# Interface edits in a minibinder against a Mycobacteroides ESAT-6-like protein

The target was an ESAT-6-like protein from Mycobacteroides.

Target sequence: MTRFDVTPERLLEAAKFAQDTADGLIDRHQRVSQQVTALLDTGWTGQAADAYRKGWSEWDQGFRKVVTGLLHKVYIMQNNAASFANLDVNNAANMNDVGRNL

Starting binder sequence: MLDDDDDLDLEDLVKWIEYPEKFFKEIEKLAKKSPDGKRKKKAAEIADEISEITEEAAAAASL

Predicted complex (target, then binder):
């Protein structure tokens, strides 16, 4: 029964939520990266340290891909909202001109 | 090829989601072989944070 019903306002709300989520993830990632660096700077060497470096490096690379994709979705949502808003603004402006009977 | 649209690459995402468990396992190996409780505790705290970040990012990526 329900058709899609997307408004520019809902798109901007989703984009803001996704942007805030990405910003929080980036901040947490930066803090954890500092902790990993501090841990490795304790003179820790050997096979366990090497495995930890490799695991961190691989996870970090995947994180960057995921966040990049998330930010790309934010950009798409913002562009779609802007397109809908521009159509609505033009239609509202036309209606306002017609409705202004002075 | 249209497989290039899999730059979002669901298989890579699934593998990445599994990394915190593997990462934690390597930290546990370290803990068992080292009496350094300070390093062990720090490594575990980092693994927990990485796991939480991964869960949040995976949830966001599925939107």
């Amino acid at each position: 029964m329900t058709r899609f019903d997307v408004t520019p306002e809902r798109l901007l709300e989703a984009a803001k939520f996704a942007q805030d989520t990405a910003d929080g993830l980036i901040d947490r990632h930066q803090r954890v990266s500092q902790q990993v660096t501090a841990l490795l700077d304790t003179g820790w060497t050997g096979q366990a340290a090497d495995a930890y470096r490799k695991g961190w490096s691989e996870w970090d690379q995947g994180f960057r891909k995921v966040v990049t994709g998330l930010l790309h979705k934010v950009y798409i949502m913002q562009n779609n909202a802007a397109s809908f808003a521009n159509l609505d603004v033009n239609n509202a402006a036309n209606m306002n001109d017609v409705g202004r009977n002075l | 090829m249209l497989d290039d649209d899999d730059d979002l690459d669901l298989e890579d995402l699934v593998k990445w989601i599994e990394y915190p468990e593997k990462f934690f396992k390597e930290i546990e190996k370290l803990a068992k072989k080292s009496p350094d409780g300070k390093r062990k505790k720090k490594a575990a705290e980092i693994a927990d944070e990485i796991s939480e970040i991964t869960e949040e990012a995976a949830a966001a990526a599925s939107l």

All complexes were modeled, and all binding outcomes are predictions rather than measurements.

## Contacts around target R28, W44 and Y52

Round 1 applied R39M/E52D to the starting binder, the initial reference. Binder R39 lay against target L39 and W44 and hydrogen-bonded to T42, while binder E52 formed a salt bridge with target R28. The edits likely made binding neither tighter nor looser. M39 kept only target W44, and D52 merely grazed target R28, suggesting that neither polar interaction was essential.

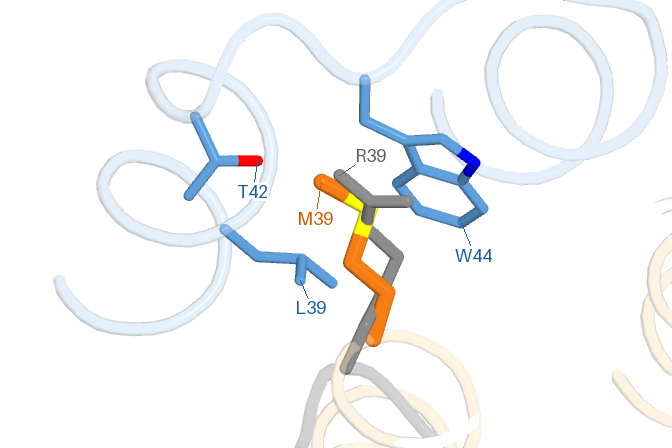
R39M beside target L39, T42 and W44, with the old side chain gray, the new one orange and target residues blue. These views use one predicted model apiece and draw its polar contacts as dashes; only those that persist from model to model count as bonds in the text.

Round 2 tested E26N/I53L/L63D. Binder E26 grazed target A51, I53 contacted target R28, V32, W59 and F63, and L63 met target F17. The prediction showed no gain and no loss. L53 exchanged target V32 for L25 and H29, N26 made no lasting contact, and D63 only brushed target K73. Leucine apparently served as an adequate hydrophobic replacement.

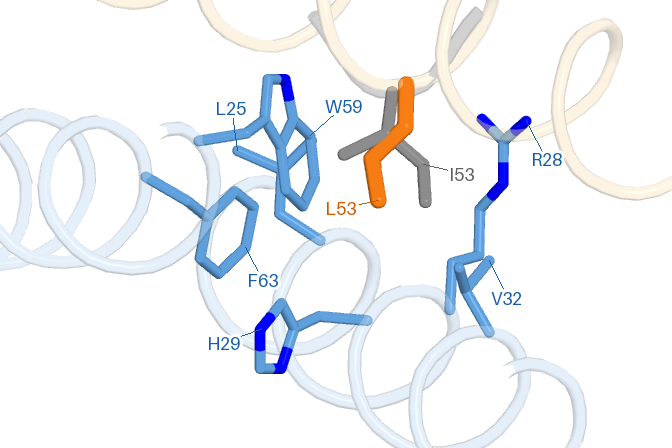
I53L among target L25, R28, H29, V32, W59 and F63.

Round 3 introduced I27T/L30P/E52I. Binder I27 rested on target Y52, L30 touched target A48, and E52 paired with target R28. The computed verdict was an impaired binder. T27 and I52 made only marginal contacts, and P30 had no steady partner. Lost hydrophobic packing and a proline within a helix were both plausible causes.

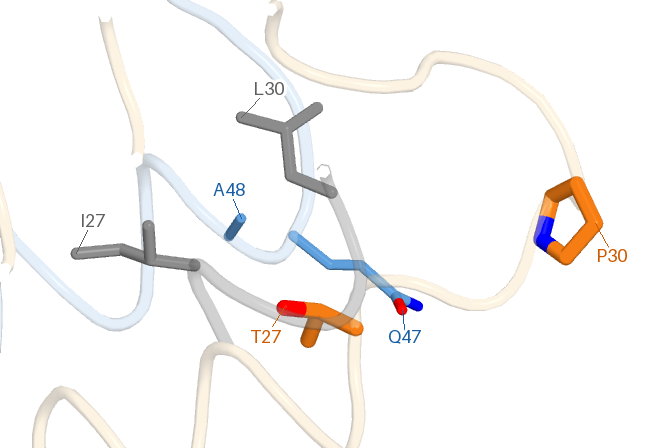
I27T/L30P near target Q47 and A48, with the old binder superimposed on the new pose.

## The target helix around W59 and its flanks

Round 4 tested F23H/T54M. Binder F23 contacted target Y52 and G55, and T54 hydrogen-bonded to target W59. With these edits, the binder was probably weaker than the reference. H23 only skimmed target G55 and E58, M54 touched target W59 without the hydrogen bond, and binder W16 lost target W59 and F63. Reduced aromatic packing or the missing hydroxyl may have contributed.

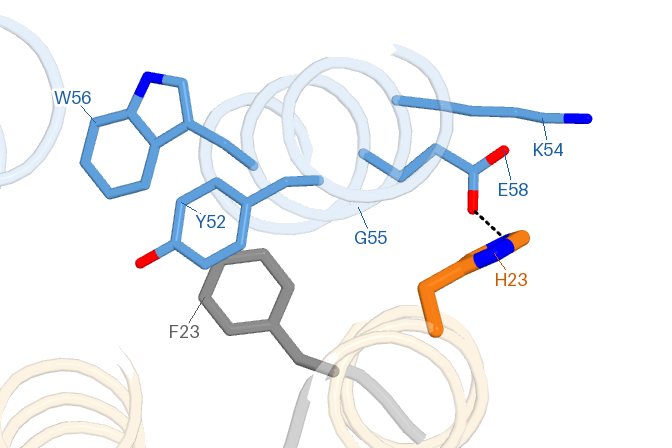
F23H near target Y52, G55, W56 and E58.

Round 5 examined L30M/A61L. Binder L30 touched target A48, and the A61 backbone hydrogen-bonded to target K73. The predicted grip neither tightened nor loosened. Both interactions persisted, and L61 additionally reached target V66 and L70. Extra packing so near the binder's end seemed to offer little.

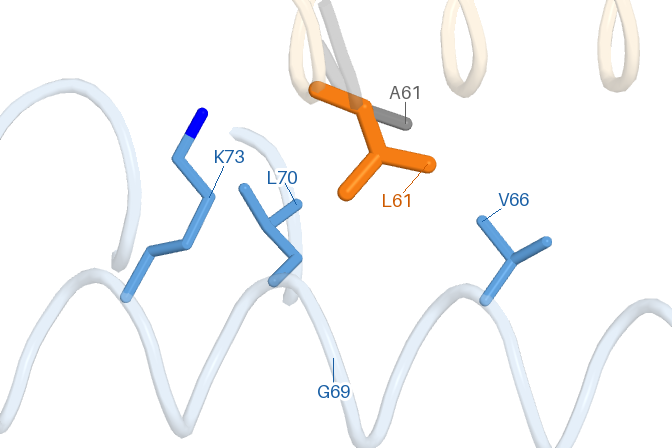
A61L beside target V66, G69, L70 and K73.

Round 6 combined F23Y/I53E/A57V. Binder F23 met target Y52 and G55, I53 sat among target R28, V32, W59 and F63, and A57 touched target L25. The combination likely made a looser binder than the reference. Y23 lost target Y52, E53 lost target V32 but hydrogen-bonded to the target H29 backbone, and V57 added target F63 and V66. The cost of burying a carboxylate may have outweighed the added contacts.

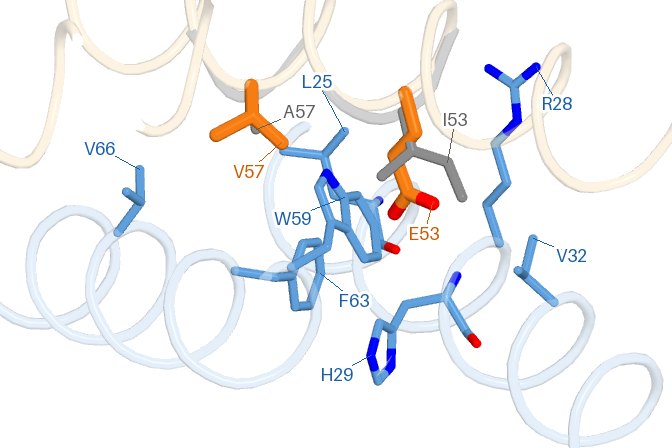
I53E/A57V among target L25, R28, H29, V32, W59, F63 and V66.

Round 7 applied I27D/I53V to the binder isoleucines facing target Y52 and the target V32–W59 patch, respectively. The variant was predicted to bind worse and was dropped. D27 only grazed target A51, V53 lost target V32, and binder L30 lost target A48. Both edits removed nonpolar surface, so either could have been responsible.

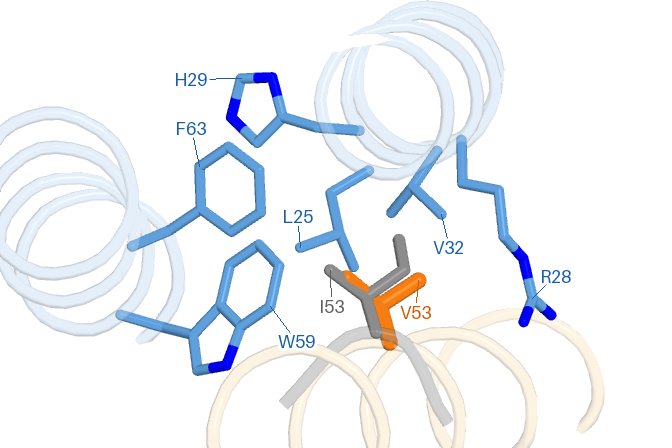
I53V near target R28, V32, W59 and F63.

Round 8 tested Y19K/R39D. Binder Y19 lay on target E58 and W59, and R39 engaged target L39, T42 and W44. The modeled verdict was impaired binding. K19 had no steady partner, and D39 retained only target L39. Binder W16 lost target W59 and F63, while binder L10 gained target G69, L70 and K73. The first binder helix may have settled less favorably, although neither edit was isolated.

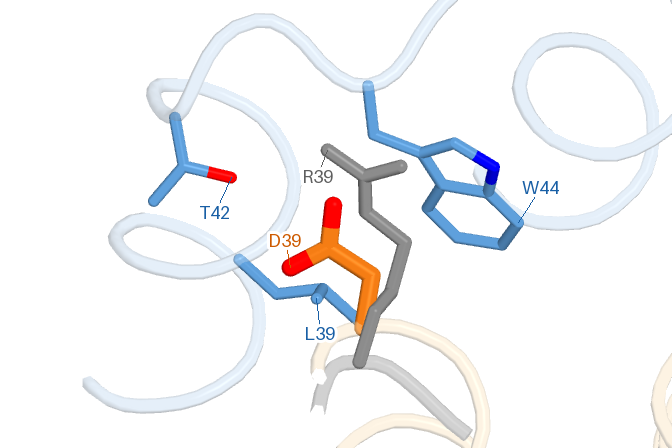
R39D beside target L39, T42 and W44.

Round 9 introduced W16I/E56D. Binder W16 covered target W59, G62, F63 and V66 and hydrogen-bonded to the W59 backbone. Binder E56 touched target L25 and paired with target R28. The resulting binder was probably no different in strength from the reference. I16 kept only target G62, D56 preserved the salt bridge, and binder L13 gained target V66. The tryptophan's broad contacts therefore appeared replaceable.

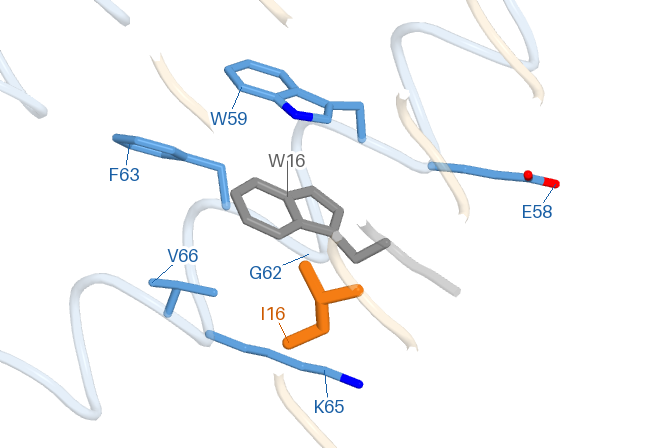
W16I near target W59, G62, F63 and V66.

Round 10 examined R39W/T54D. Binder R39 engaged target L39, T42 and W44, and T54 hydrogen-bonded to target W59. The predicted grip loosened sharply. No reliable pose emerged, so contacts could not explain the loss. A charge against target W59 or excess bulk at binder position 39 remained possible causes.

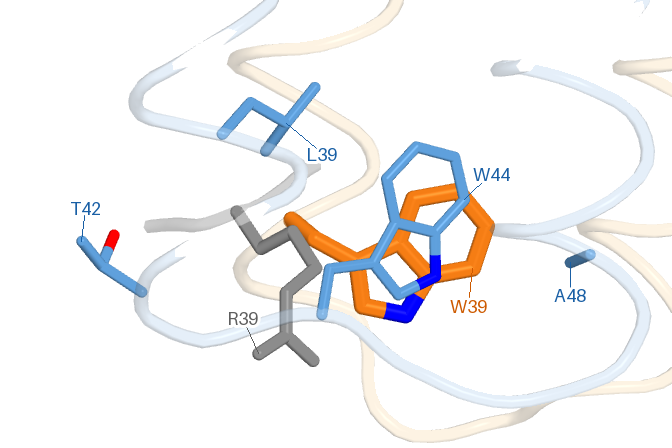
R39W with target L39, T42, W44 and A48.

## The target surfaces at L25, R28 and Y52

Round 11 reversed two charges with E52K/E56K. Both binder glutamates formed salt bridges with target R28, and E56 also touched target L25. The reversal likely left binding about as tight as in the reference. Both bridges disappeared, although K56 still lay against target L25. These ion pairs probably contributed little, as is common where water competes for charged groups.

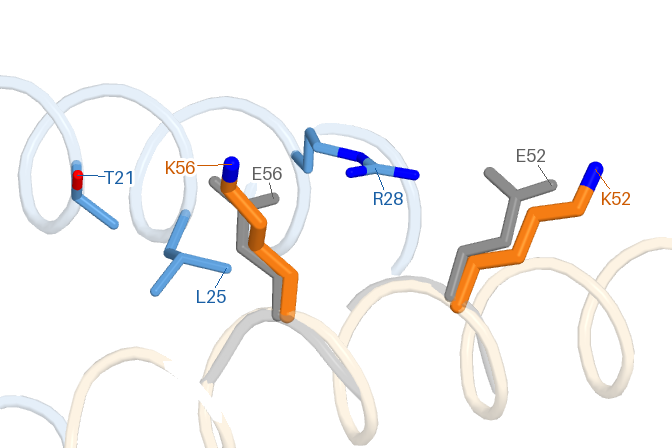
E52K/E56K near target T21, L25 and R28.

Round 12 tested I27Q/A57N, at binder positions that touched target Y52 and L25, respectively. The variant was predicted to bind far worse and was discarded. The complex could not be modeled with confidence, leaving no contacts to interpret. Polar amides may have been poorly suited to these two hydrophobic sites.

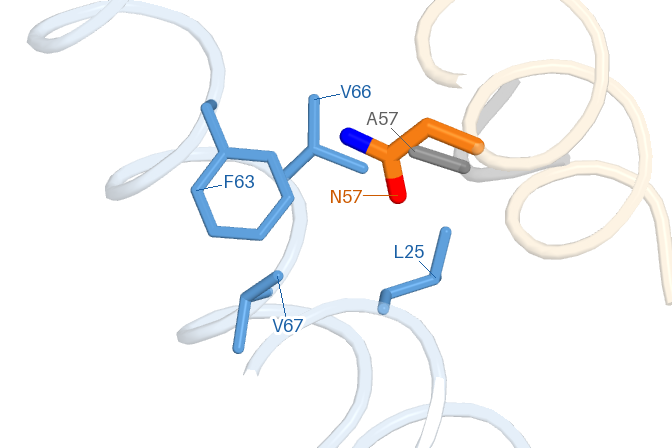
A57N with target L25, F63, V66 and V67.

## The target W44 loop and adjoining helices

Round 13 applied S34E/P35L where the first binder helix ended. Neither original residue had steady contact with the target. The computed verdict was an improved binder, which became the reference. E34 hydrogen-bonded to target W44 and the backbone of target Q47, A48 and A49, while L35 replaced binder R39 against target W44. The carboxylate probably capped the exposed backbone amides at the start of a target helix while leucine covered the indole ring, but their contributions were not separated.

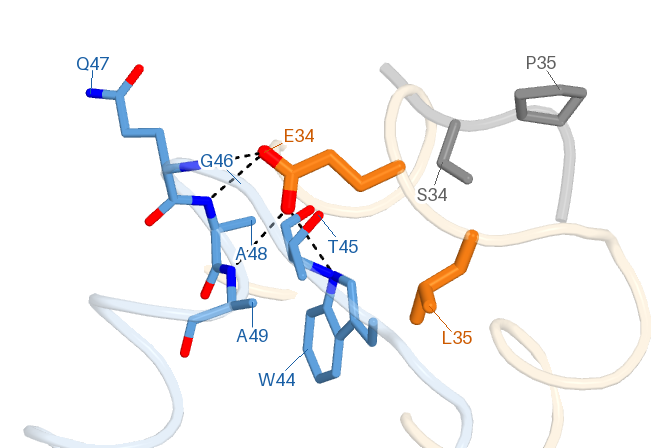
S34E/P35L beside target W44 through A49, with the old binder superimposed on the new pose.

Round 14 combined L13W/E34Y/E49Q. Binder L13 grazed target V66, E34 engaged the target W44 loop, and E49 touched target V32 and paired with target R28. Carrying these edits, the binder was probably much weaker than the reference. Y34 kept only target A48, W13 rested on target V66, and Q49 traded its salt bridge for a hydrogen bond to target Q35. Loss of the E34 hydrogen bonds was a plausible cause, though the other edits may have contributed.

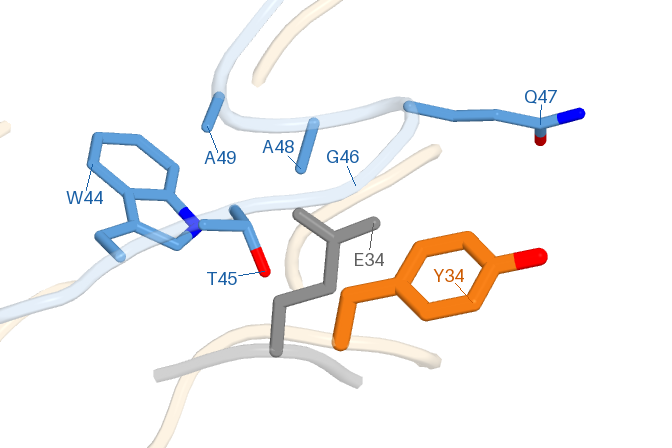
E34Y beside target W44 through A49.

Round 15 tested I17M/I50R. Binder I17 had no steady partner, and I50 lay against target W56 and W59. The predicted grip tightened, and the variant became the reference. R50 retained both tryptophans, M17 made no lasting contact, and binder Y19 lost target G55, E58 and W59. Arginine can stack favorably on aromatic rings, but the contacts did not clearly explain the gain.

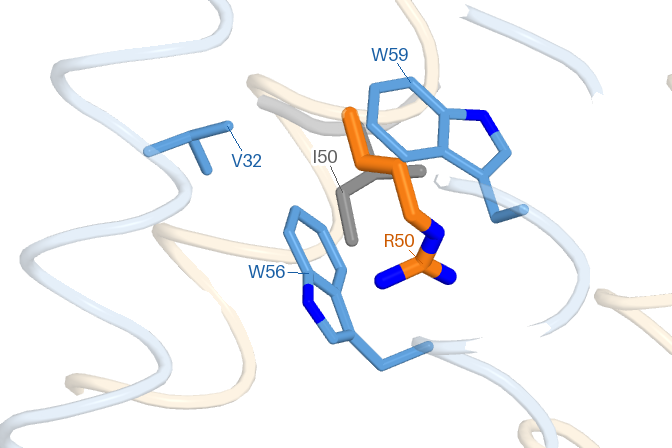
I50R near target V32, W56 and W59.

Round 16 introduced E18Q/R39D/A57L. Binder E18 lacked steady contact, R39 touched target L39 and hydrogen-bonded to target T42, and A57 met target L25. The variant was predicted to bind better and was kept. L57 reached target L25, F63, V66 and V67, D39 touched target L39 and T42 without hydrogen bonds, and Q18 remained unengaged. Binder L10, F24 and A31 gained target V66, W59 and Y52, respectively. Fuller hydrophobic packing was a likely reason, although no single edit could be credited.

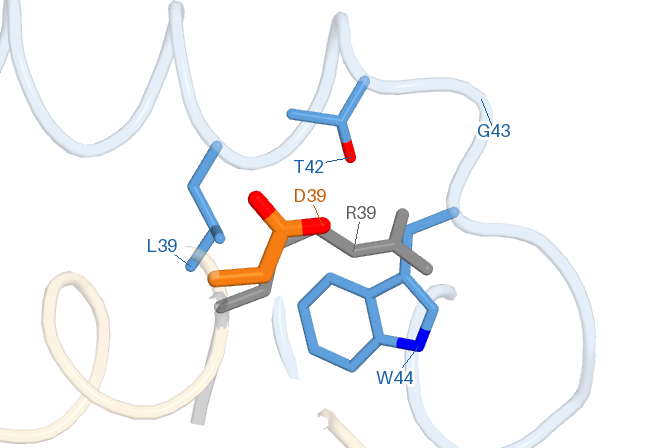
R39D beside target L39, T42, G43 and W44.

## The whole interface

The best design carried I17M/E18Q/S34E/P35L/R39D/I50R/A57L and was predicted to bind far better than the start, with a confidently modeled interface.

Final binder sequence: MLDDDDDLDLEDLVKWMQYPEKFFKEIEKLAKKELDGKDKKKAAEIADERSEITEELAAAASL

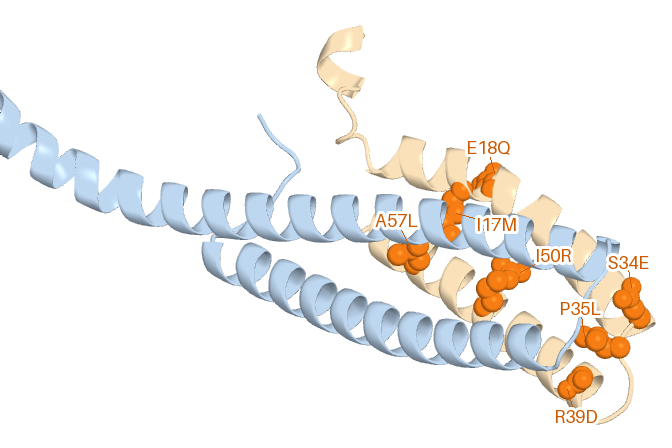
The final complex, with the target pale blue, the binder pale orange and side chains that differ from the start as orange spheres.

The predictions favored hydrophobic coverage along both target helices. This meant isoleucine at binder position 27 against target Y52, isoleucine or leucine at 53 against target W59 and F63, and leucine at 57 between target L25 and V67. In the final model, binder M17 and F24 also lay on target W59, and binder I46 on target V36 and L39. Near target W59, the favored design had arginine at 50 and a hydrogen-bonding threonine at 54. At target W44, the predictions favored glutamate at binder position 34 together with leucine at 35, although E34 retained only its W44 hydrogen bond in the final model.

Binder W16, R39 and the salt bridges from positions 52 and 56 appeared replaceable. The changes to avoid, each inferred from combined edits, were polar residues at 27, proline at 30, tyrosine at 34, glutamate or valine at 53, asparagine at 57, and the tested replacements of F23 and T54.